A binder for this periplasmic protein from Nautilia faces a mixed surface, where greasy side chains on strands and helices lie among amides and charged groups. Burying the greasy ones is favorable, but any polar group stripped of water needs a new partner.

The target sequence is: MKKIFSLSILVIFAFAFNVNQTYTCETLGLSFKENNKTYNIPNNEKTKAQLQKTLKALYAVKIKPQDKSLVIYVDNKSDTLDFVKMVDNKVPLYKTKASDLFILTDPKSSQIGISIPAQKMIIYYQCK

The starting nanobody is: EVQLVESGGGLVQAGGSLRLSCVASGINYRIAAAAWYRQPPGNERDWVATIVRTYISYADSVKGRFTVSRDNAKNTLYLQMNSLEPEDTATYYCWDLVNNIWGQGTLVTVSS

Backbone model:
Amino acid sequence: MKKIFSLSILVIFAFAFNVNQTYTCETLGLSFKENNKTYNIPNNEKTKAQLQKTLKALYAVKIKPQDKSLVIYVDNKSDTLDFVKMVDNKVPLYKTKASDLFILTDPKSSQIGISIPAQKMIIYYQCK
Amino acid sequence: EVQLVESGGGLVQAGGSLRLSCVASGINYRIAAAAWYRQPPGNERDWVATIVRTYISYADSVKGRFTVSRDNAKNTLYLQMNSLEPEDTATYYCWDLVNNIWGQGTLVTVSS
């Protein structure tokens, strides 16, 4: 299904990740905006069950970096994101054809962010 | 300091309905993401429903009978409970997922 994500996403160069290696990424939490305020729900022992129920297949994803693209796997379905640009000269931005997905990476932490702009929401992940 | 206050509990016969409210206090505080839990007498808290923005989820035991909603103008979360069964007897709590704050609970007793 090509409609996993309904929004446009800006994407980041992922030099902390090996090309063609699959990484398992589990959510660290999410942030969202409502009424011009930003709210955060961290993933911890108290919130894990609720995040699993809310995010469903997006609770844990897999990524596979490639030379100029990134493959994401959600519930055994895949989508390929094309590189767009570097944000602040450090953070590669990738975008899908049919939905919004972007990946923020920190070379030292192997973390990513998935933006869902229609929901004004970003999901943060730790990959390994 | 923020407090969550549940209300609307009481005694109701099986097949009846109740609407629970969870009202947040505090300046510049809003319930943005929340869950309803219930604790049957002598048991642990069980999940009932969750609301995060437009995402709403229900426990299988309450699907089709319970409905969560929000009134942002009143800063209030609601749990509409229909077709109540004796197994629904519990203290019902709301939980703010953002700030990790629990309400005090409101008792619902469903008699047969």

All structures and binding outcomes here are computed, and none is measured in the lab. Numbering runs sequentially along each chain, without an antibody scheme. Replacements are always in the binder, mostly in its binding loops, CDR1 to CDR3. Each design is compared with the parent sequence, meaning the best so far.

Q: Asn28 in CDR1 and Tyr55 in CDR2 have no assignable contacts, since the starting nanobody cannot be placed reliably. Is binding weaker or stronger with Asn28→Phe and Tyr55→Val?

A: Weaker, by prediction. This design has no reliable placement either, so contacts cannot explain the result.

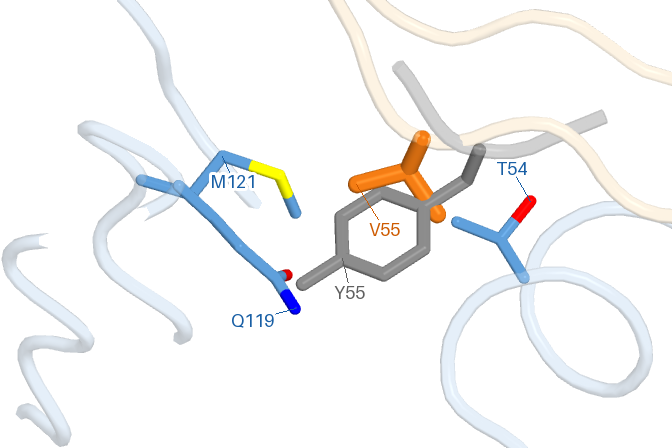
Tyr55→Val is shown near target Thr54, Gln119 and Met121, with the old side chain gray, the new one orange and target residues blue. The close-ups each come from a single predicted structure, whose polar contacts are dashed; some don't hold up in repeat predictions, and the text doesn't count them.

Q: Again from the start, are Val52→Ile in CDR2 and Asn100→Tyr in CDR3 an upgrade or a downgrade?

A: A predicted upgrade, and both enter the parent sequence. A defined complex appears, with Ile52 against target Phe32, Ile41 and Thr54. Tyr100 hydrogen-bonds to target Asn44 and rests on Lys46 and Thr47. Added nonpolar surface probably helps, though neither replacement can take sole credit.

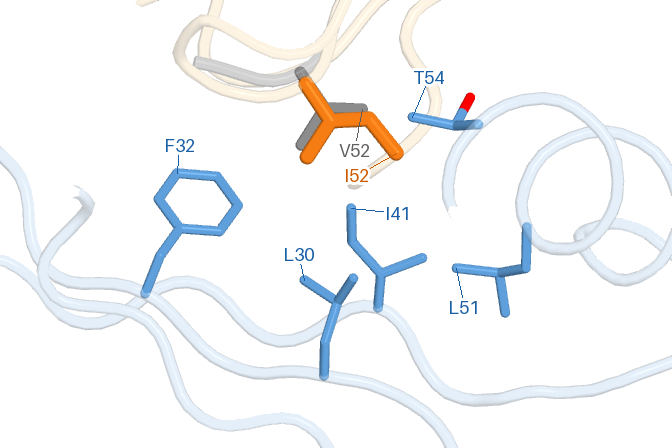
Val52→Ile is shown among target Leu30, Phe32, Ile41 and Thr54.

Q: Binder Arg53 meets target Phe32, pairs with Glu34 and hydrogen-bonds to the Gln119 backbone. Tyr55 lies on target Gln119 and Met121, and Leu97 on Ile41, Thr47 and Gln50. Could Arg53→Tyr, Tyr55→Arg, Leu97→Tyr and Tyr100→Phe alter binding?

A: Yes, they likely weaken it greatly. No reliable complex remains, perhaps because four contacting side chains change at once.

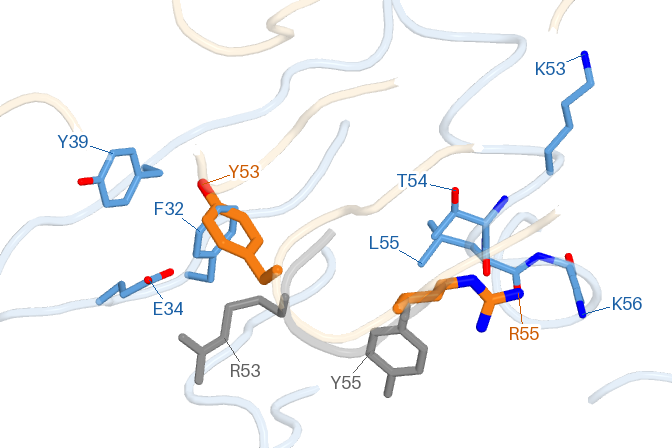
Arg53→Tyr and Tyr55→Arg are overlaid on the parent complex near target Phe32, Glu34 and Thr54.

Q: Binder Ala32 in CDR1 sits against target Phe32 and Tyr39. Do Ala32→Pro and Arg53→Phe leave the target bound more firmly than the parent sequence does?

A: No, far less firmly in the prediction, with no settled placement. Proline may distort the loop, and phenylalanine lacks arginine's polar groups.

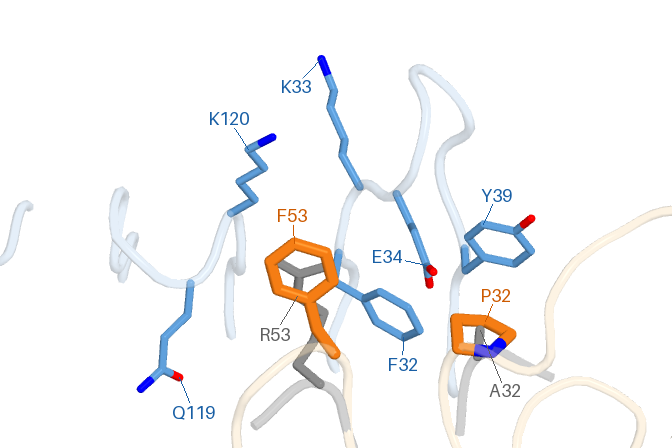
Arg53→Phe and Ala32→Pro appear with target Phe32, Glu34 and Tyr39.

Q: Binder Val98 in CDR3 also touches target Tyr39. Does binding get worse or better with Ala32→Pro and Val98→Thr?

A: Much worse, most likely. Proline is again a suspect, but it is never tested alone, and threonine brings a hydroxyl to a nonpolar contact.

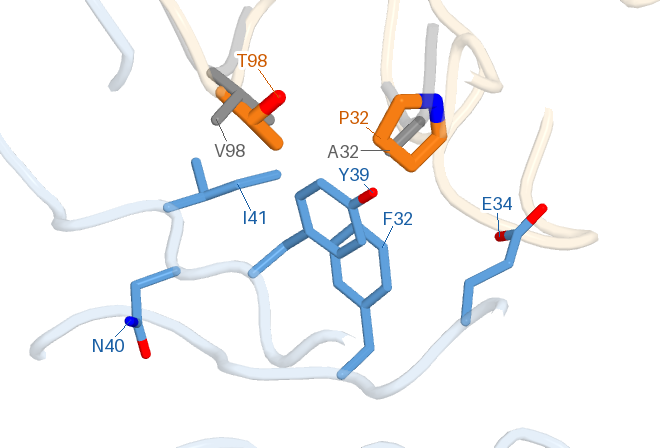
Ala32→Pro and Val98→Thr appear with target Phe32, Tyr39 and Ile41.

Q: Binder Ile52 and Leu97 both lean on target Ile41. Is binding weaker or stronger with Ile52→Lys and Leu97→Val?

A: Far weaker, as modelled. Burying a charge among greasy groups is probably costly, and valine shortens the reach of position 97.

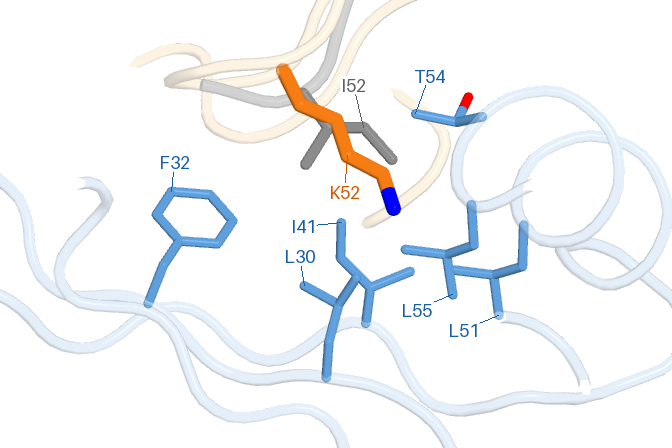
Ile52→Lys is overlaid on the parent complex near target Leu30, Phe32 and Ile41.

Q: Binder Arg53 pairs with target Glu34, and Tyr100 rests on target Lys46. Are Arg53→Asn and Tyr100→Asp an upgrade or a downgrade?

A: Neither; the prediction is a sideways move, and the parent sequence stays. Asn53 touches target Phe32 and Glu34 and hydrogen-bonds to the Lys33 and Gln119 backbones, while Asp100 forms a salt bridge with target Lys46. Elsewhere, binder Tyr37 gains target Gln50 and Ile52 loses target Thr54, among other shifts. The new contacts seem to offset those lost.

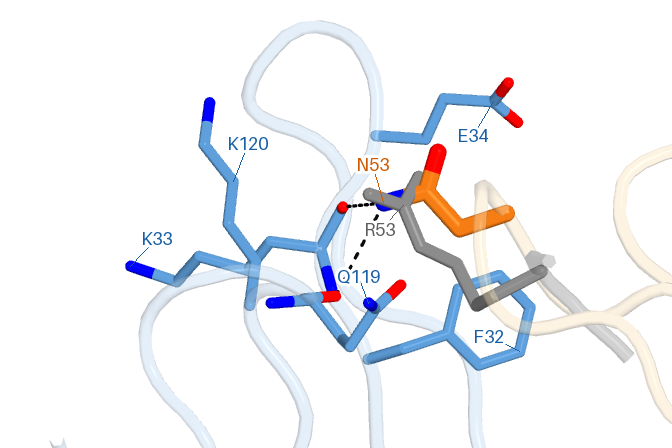
Arg53→Asn is shown with target Phe32, Lys33, Glu34 and Gln119.

Q: Binder Ala33 grazes target Phe32 and Ile41, which Ile52 also contacts. Could Ala33→Phe and Ile52→Met alter the interaction?

A: Yes, they are expected to weaken it sharply. The binder has no dependable position, possibly because a ring cannot fit where a methyl group sits.

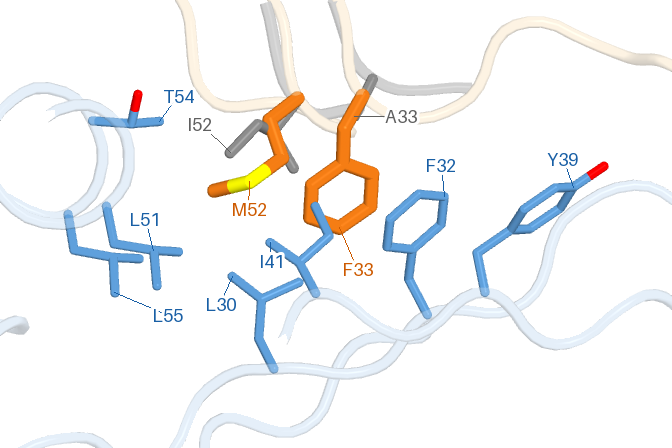
Ile52→Met and Ala33→Phe are overlaid on the parent complex near target Phe32, Tyr39 and Ile41.

Q: Binder positions 52, 53, 97 and 98 together cover target Phe32, Tyr39 and Ile41. Do Ile52→Leu, Arg53→Phe, Leu97→Ile and Val98→Ser give a firmer hold?

A: No, a far looser one is predicted. Altered branching, the lost charge or serine's polarity could each be responsible.

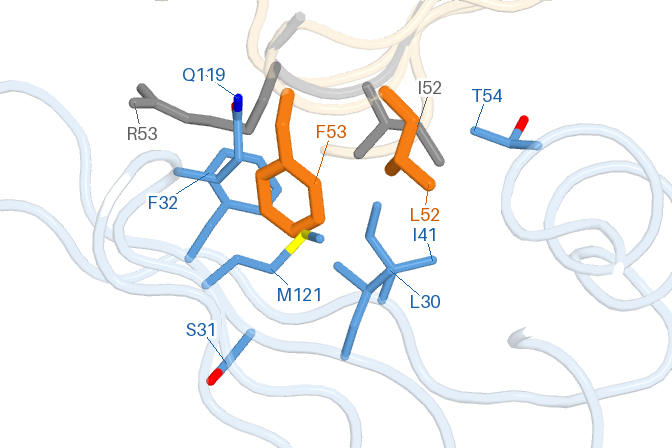
Arg53→Phe and Ile52→Leu are overlaid on the parent complex near target Phe32, Ile41 and Gln119.

Q: Binder Ala33 skims target Phe32, Ala35 skims target Gln50, and binder Thr54 and Tyr55 both contact target Gln119. Is binding worse or better with Ala33→Val, Ala35→Leu, Thr54→Ser and Tyr55→His?

A: Much worse, most likely. Enlarging both alanines may crowd the interface, though there is no trustworthy complex to show it.

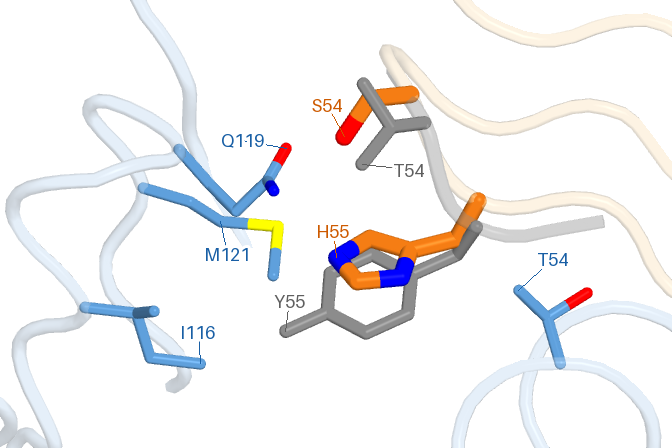
Tyr55→His and Thr54→Ser are overlaid on the parent complex near target Ile116, Gln119 and Met121.

Q: Binder Arg30 in CDR1 brushes target Asn35 and Tyr39. Is binding weaker or stronger with Arg30→Trp, Tyr55→Val, Leu97→Trp and Tyr100→Asp?

A: Far weaker, by prediction. Asp100 is tolerated alongside Asn53, so suspicion falls more on the bulky tryptophans or the lost ring at position 55.

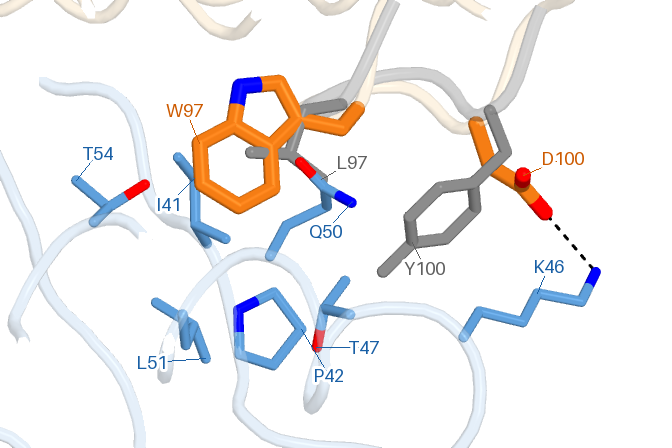
Leu97→Trp and Tyr100→Asp appear with target Ile41, Lys46, Thr47 and Gln50.

Q: Binder Trp95 in CDR3 lightly contacts target Lys46 and Gln50. Is the design with Arg30→His, Ala32→Glu, Trp95→Tyr and Leu97→Phe an upgrade or a downgrade?

A: A large predicted downgrade. Glutamate may suit the target's aromatic rings poorly, and position 97 may lack room for a ring.

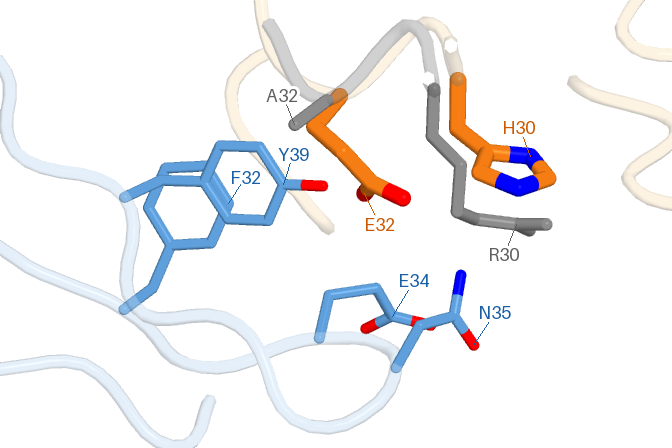
Ala32→Glu and Arg30→His appear with target Phe32, Glu34 and Tyr39.

Q: Binder Ile52 rests on target Phe32 and Ile41, and Val98 on target Tyr39. Could Ile52→Leu and Val98→Trp alter binding?

A: Yes, they likely weaken it greatly. Tryptophan may be too large, or leucine's different branching may spoil the fit.

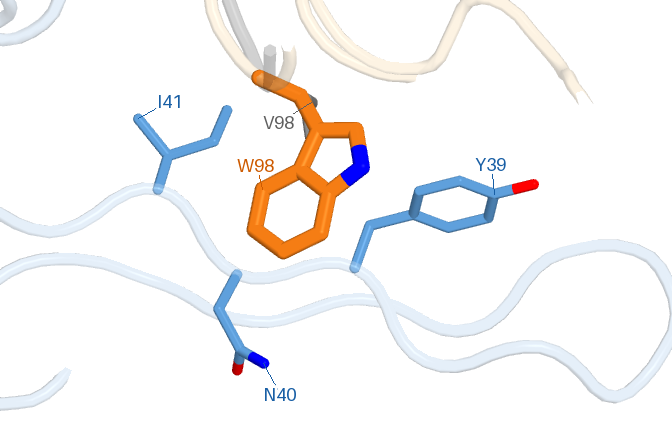
Val98→Trp is overlaid on the parent complex near target Tyr39, Asn40 and Ile41.

Q: Binder Asn28 makes a backbone hydrogen bond to target Lys37, and Thr50 in CDR2 hydrogen-bonds to target Gln50. Do Asn28→Tyr, Thr50→Leu, Arg53→His and Trp95→Glu leave the target bound more firmly?

A: No, far less firmly, as computed. Losing the threonine hydroxyl is one plausible cause among several.

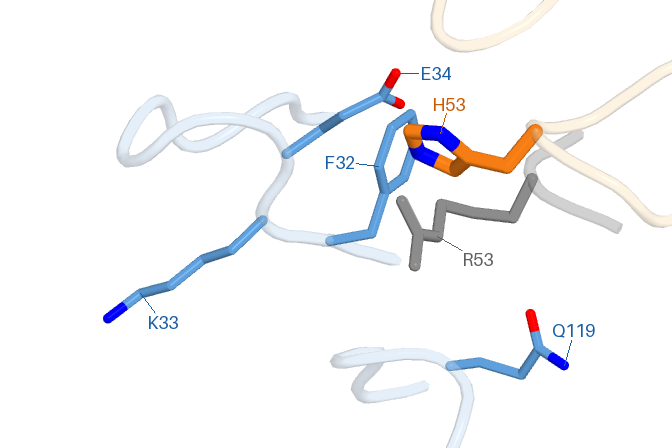
Arg53→His is overlaid on the parent complex near target Phe32, Glu34 and Gln119.

Q: Binder Tyr55 lies on target Gln119 and Met121, while its neighbor Ile56 has no steady contact. Does binding get worse or better with Tyr55→Phe and Ile56→Lys?

A: Much better, most likely, and both join the parent sequence. Phe55 keeps those partners and adds target Leu58, while the new lysine only grazes target Thr54 and Lys56. Binder Arg30 gains a salt bridge to target Glu34, Ser57 meets target Thr54, and Ile52 trades target Phe32 for Leu30. Without its hydroxyl, the ring may settle better among nonpolar groups, although the lysine could contribute.

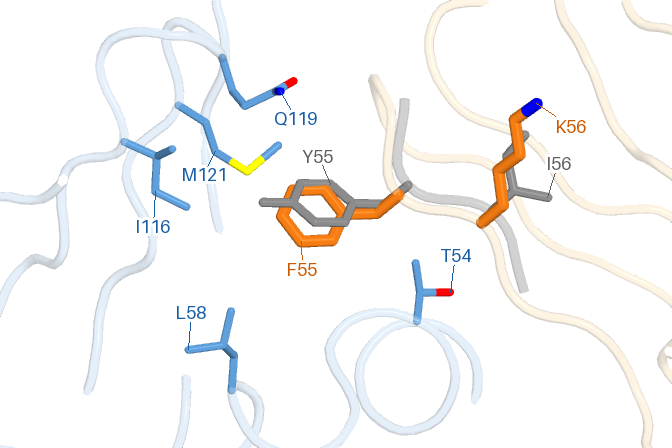
Tyr55→Phe and Ile56→Lys appear with target Leu58, Ile116, Gln119 and Met121.

Q: Binder Arg30 now pairs with target Glu34, and Val98 touches target Ile41. Binder Thr54 and Ser57 hydrogen-bond to target Gln119 and Thr54, respectively. Is binding weaker or stronger with Arg30→His, Thr54→Ser, Ser57→Gly and Val98→Ile?

A: Stronger, by prediction, and all four are kept. His30 hydrogen-bonds to target Glu34 and rests on Tyr39, while Ile98 spans target Tyr39 and Ile41. Ser54 bonds to target Gln119 through both side chain and backbone, and Gly57 makes little contact. Ile52 also regains target Phe32. Fuller coverage of the target's aromatic rings may explain the gain.

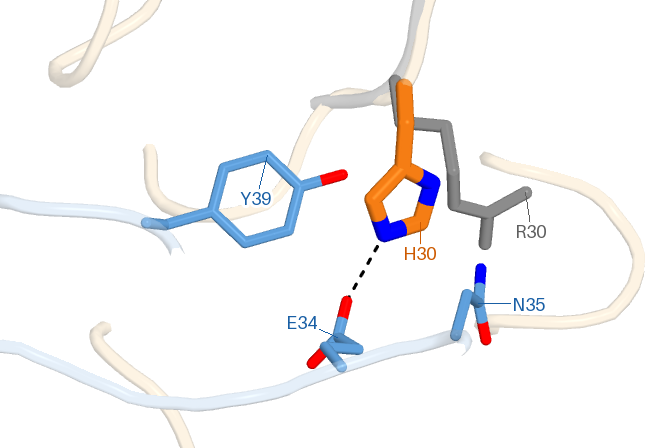
Arg30→His is shown with target Glu34, Asn35 and Tyr39.

Q: Binder Ala33 just reaches target Phe32 and Ile41, as Trp95 does target Lys46 and Gln50. Are Ala33→Arg and Trp95→Gln an upgrade or a downgrade?

A: A large predicted downgrade, with no reliable complex. Light contact need not mean spare room: arginine may crowd a greasy patch, or tryptophan may be supporting CDR3.

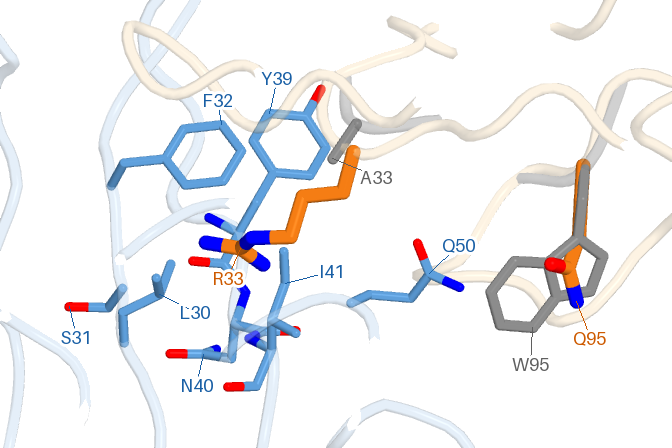
Ala33→Arg and Trp95→Gln are overlaid on the parent complex near target Phe32, Ile41 and Gln50.

The best design overall carries Arg30→His, Val52→Ile, Thr54→Ser, Tyr55→Phe, Ile56→Lys, Ser57→Gly, Val98→Ile and Asn100→Tyr, and is predicted to bind far better than the start.

Its sequence is: EVQLVESGGGLVQAGGSLRLSCVASGINYHIAAAAWYRQPPGNERDWVATIIRSFKGYADSVKGRFTVSRDNAKNTLYLQMNSLEPEDTATYYCWDLINYIWGQGTLVTVSS

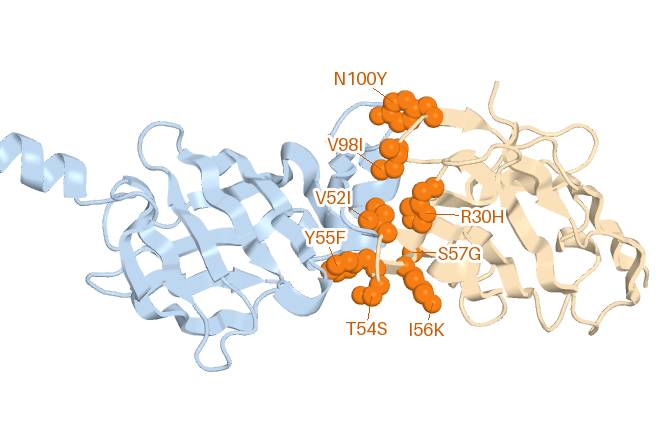
The final complex shows the target in pale blue and the binder in pale orange, with side chains that differ from the start as orange spheres.

For this target, the predictions favor a closely fitted nonpolar center. Binder Ile52 covers target Leu30, Phe32 and Ile41, while Phe55 sets a plain ring against target Leu55, Leu58, Ile116 and Met121. Medium aliphatic side chains, Leu97 and Ile98, flank target Ile41.

Around that center, they favor polar partners: His30, Arg53 and framework Arg70 for target Glu34, Ser54 for target Gln119, Tyr100 for target Asn44, and Tyr37, Trp47 and Thr50 for target Gln50. This rim allows some exchange, since Asn53 with Asp100 does about as well where tested.

They disfavor designs that enlarge binder Ala32 or Ala33, put a charge at 52, place aromatic rings at 53, 97 or 98, make 98 polar, or replace Trp95. Each of these replacements comes with others, so the cautions are inferences from combinations.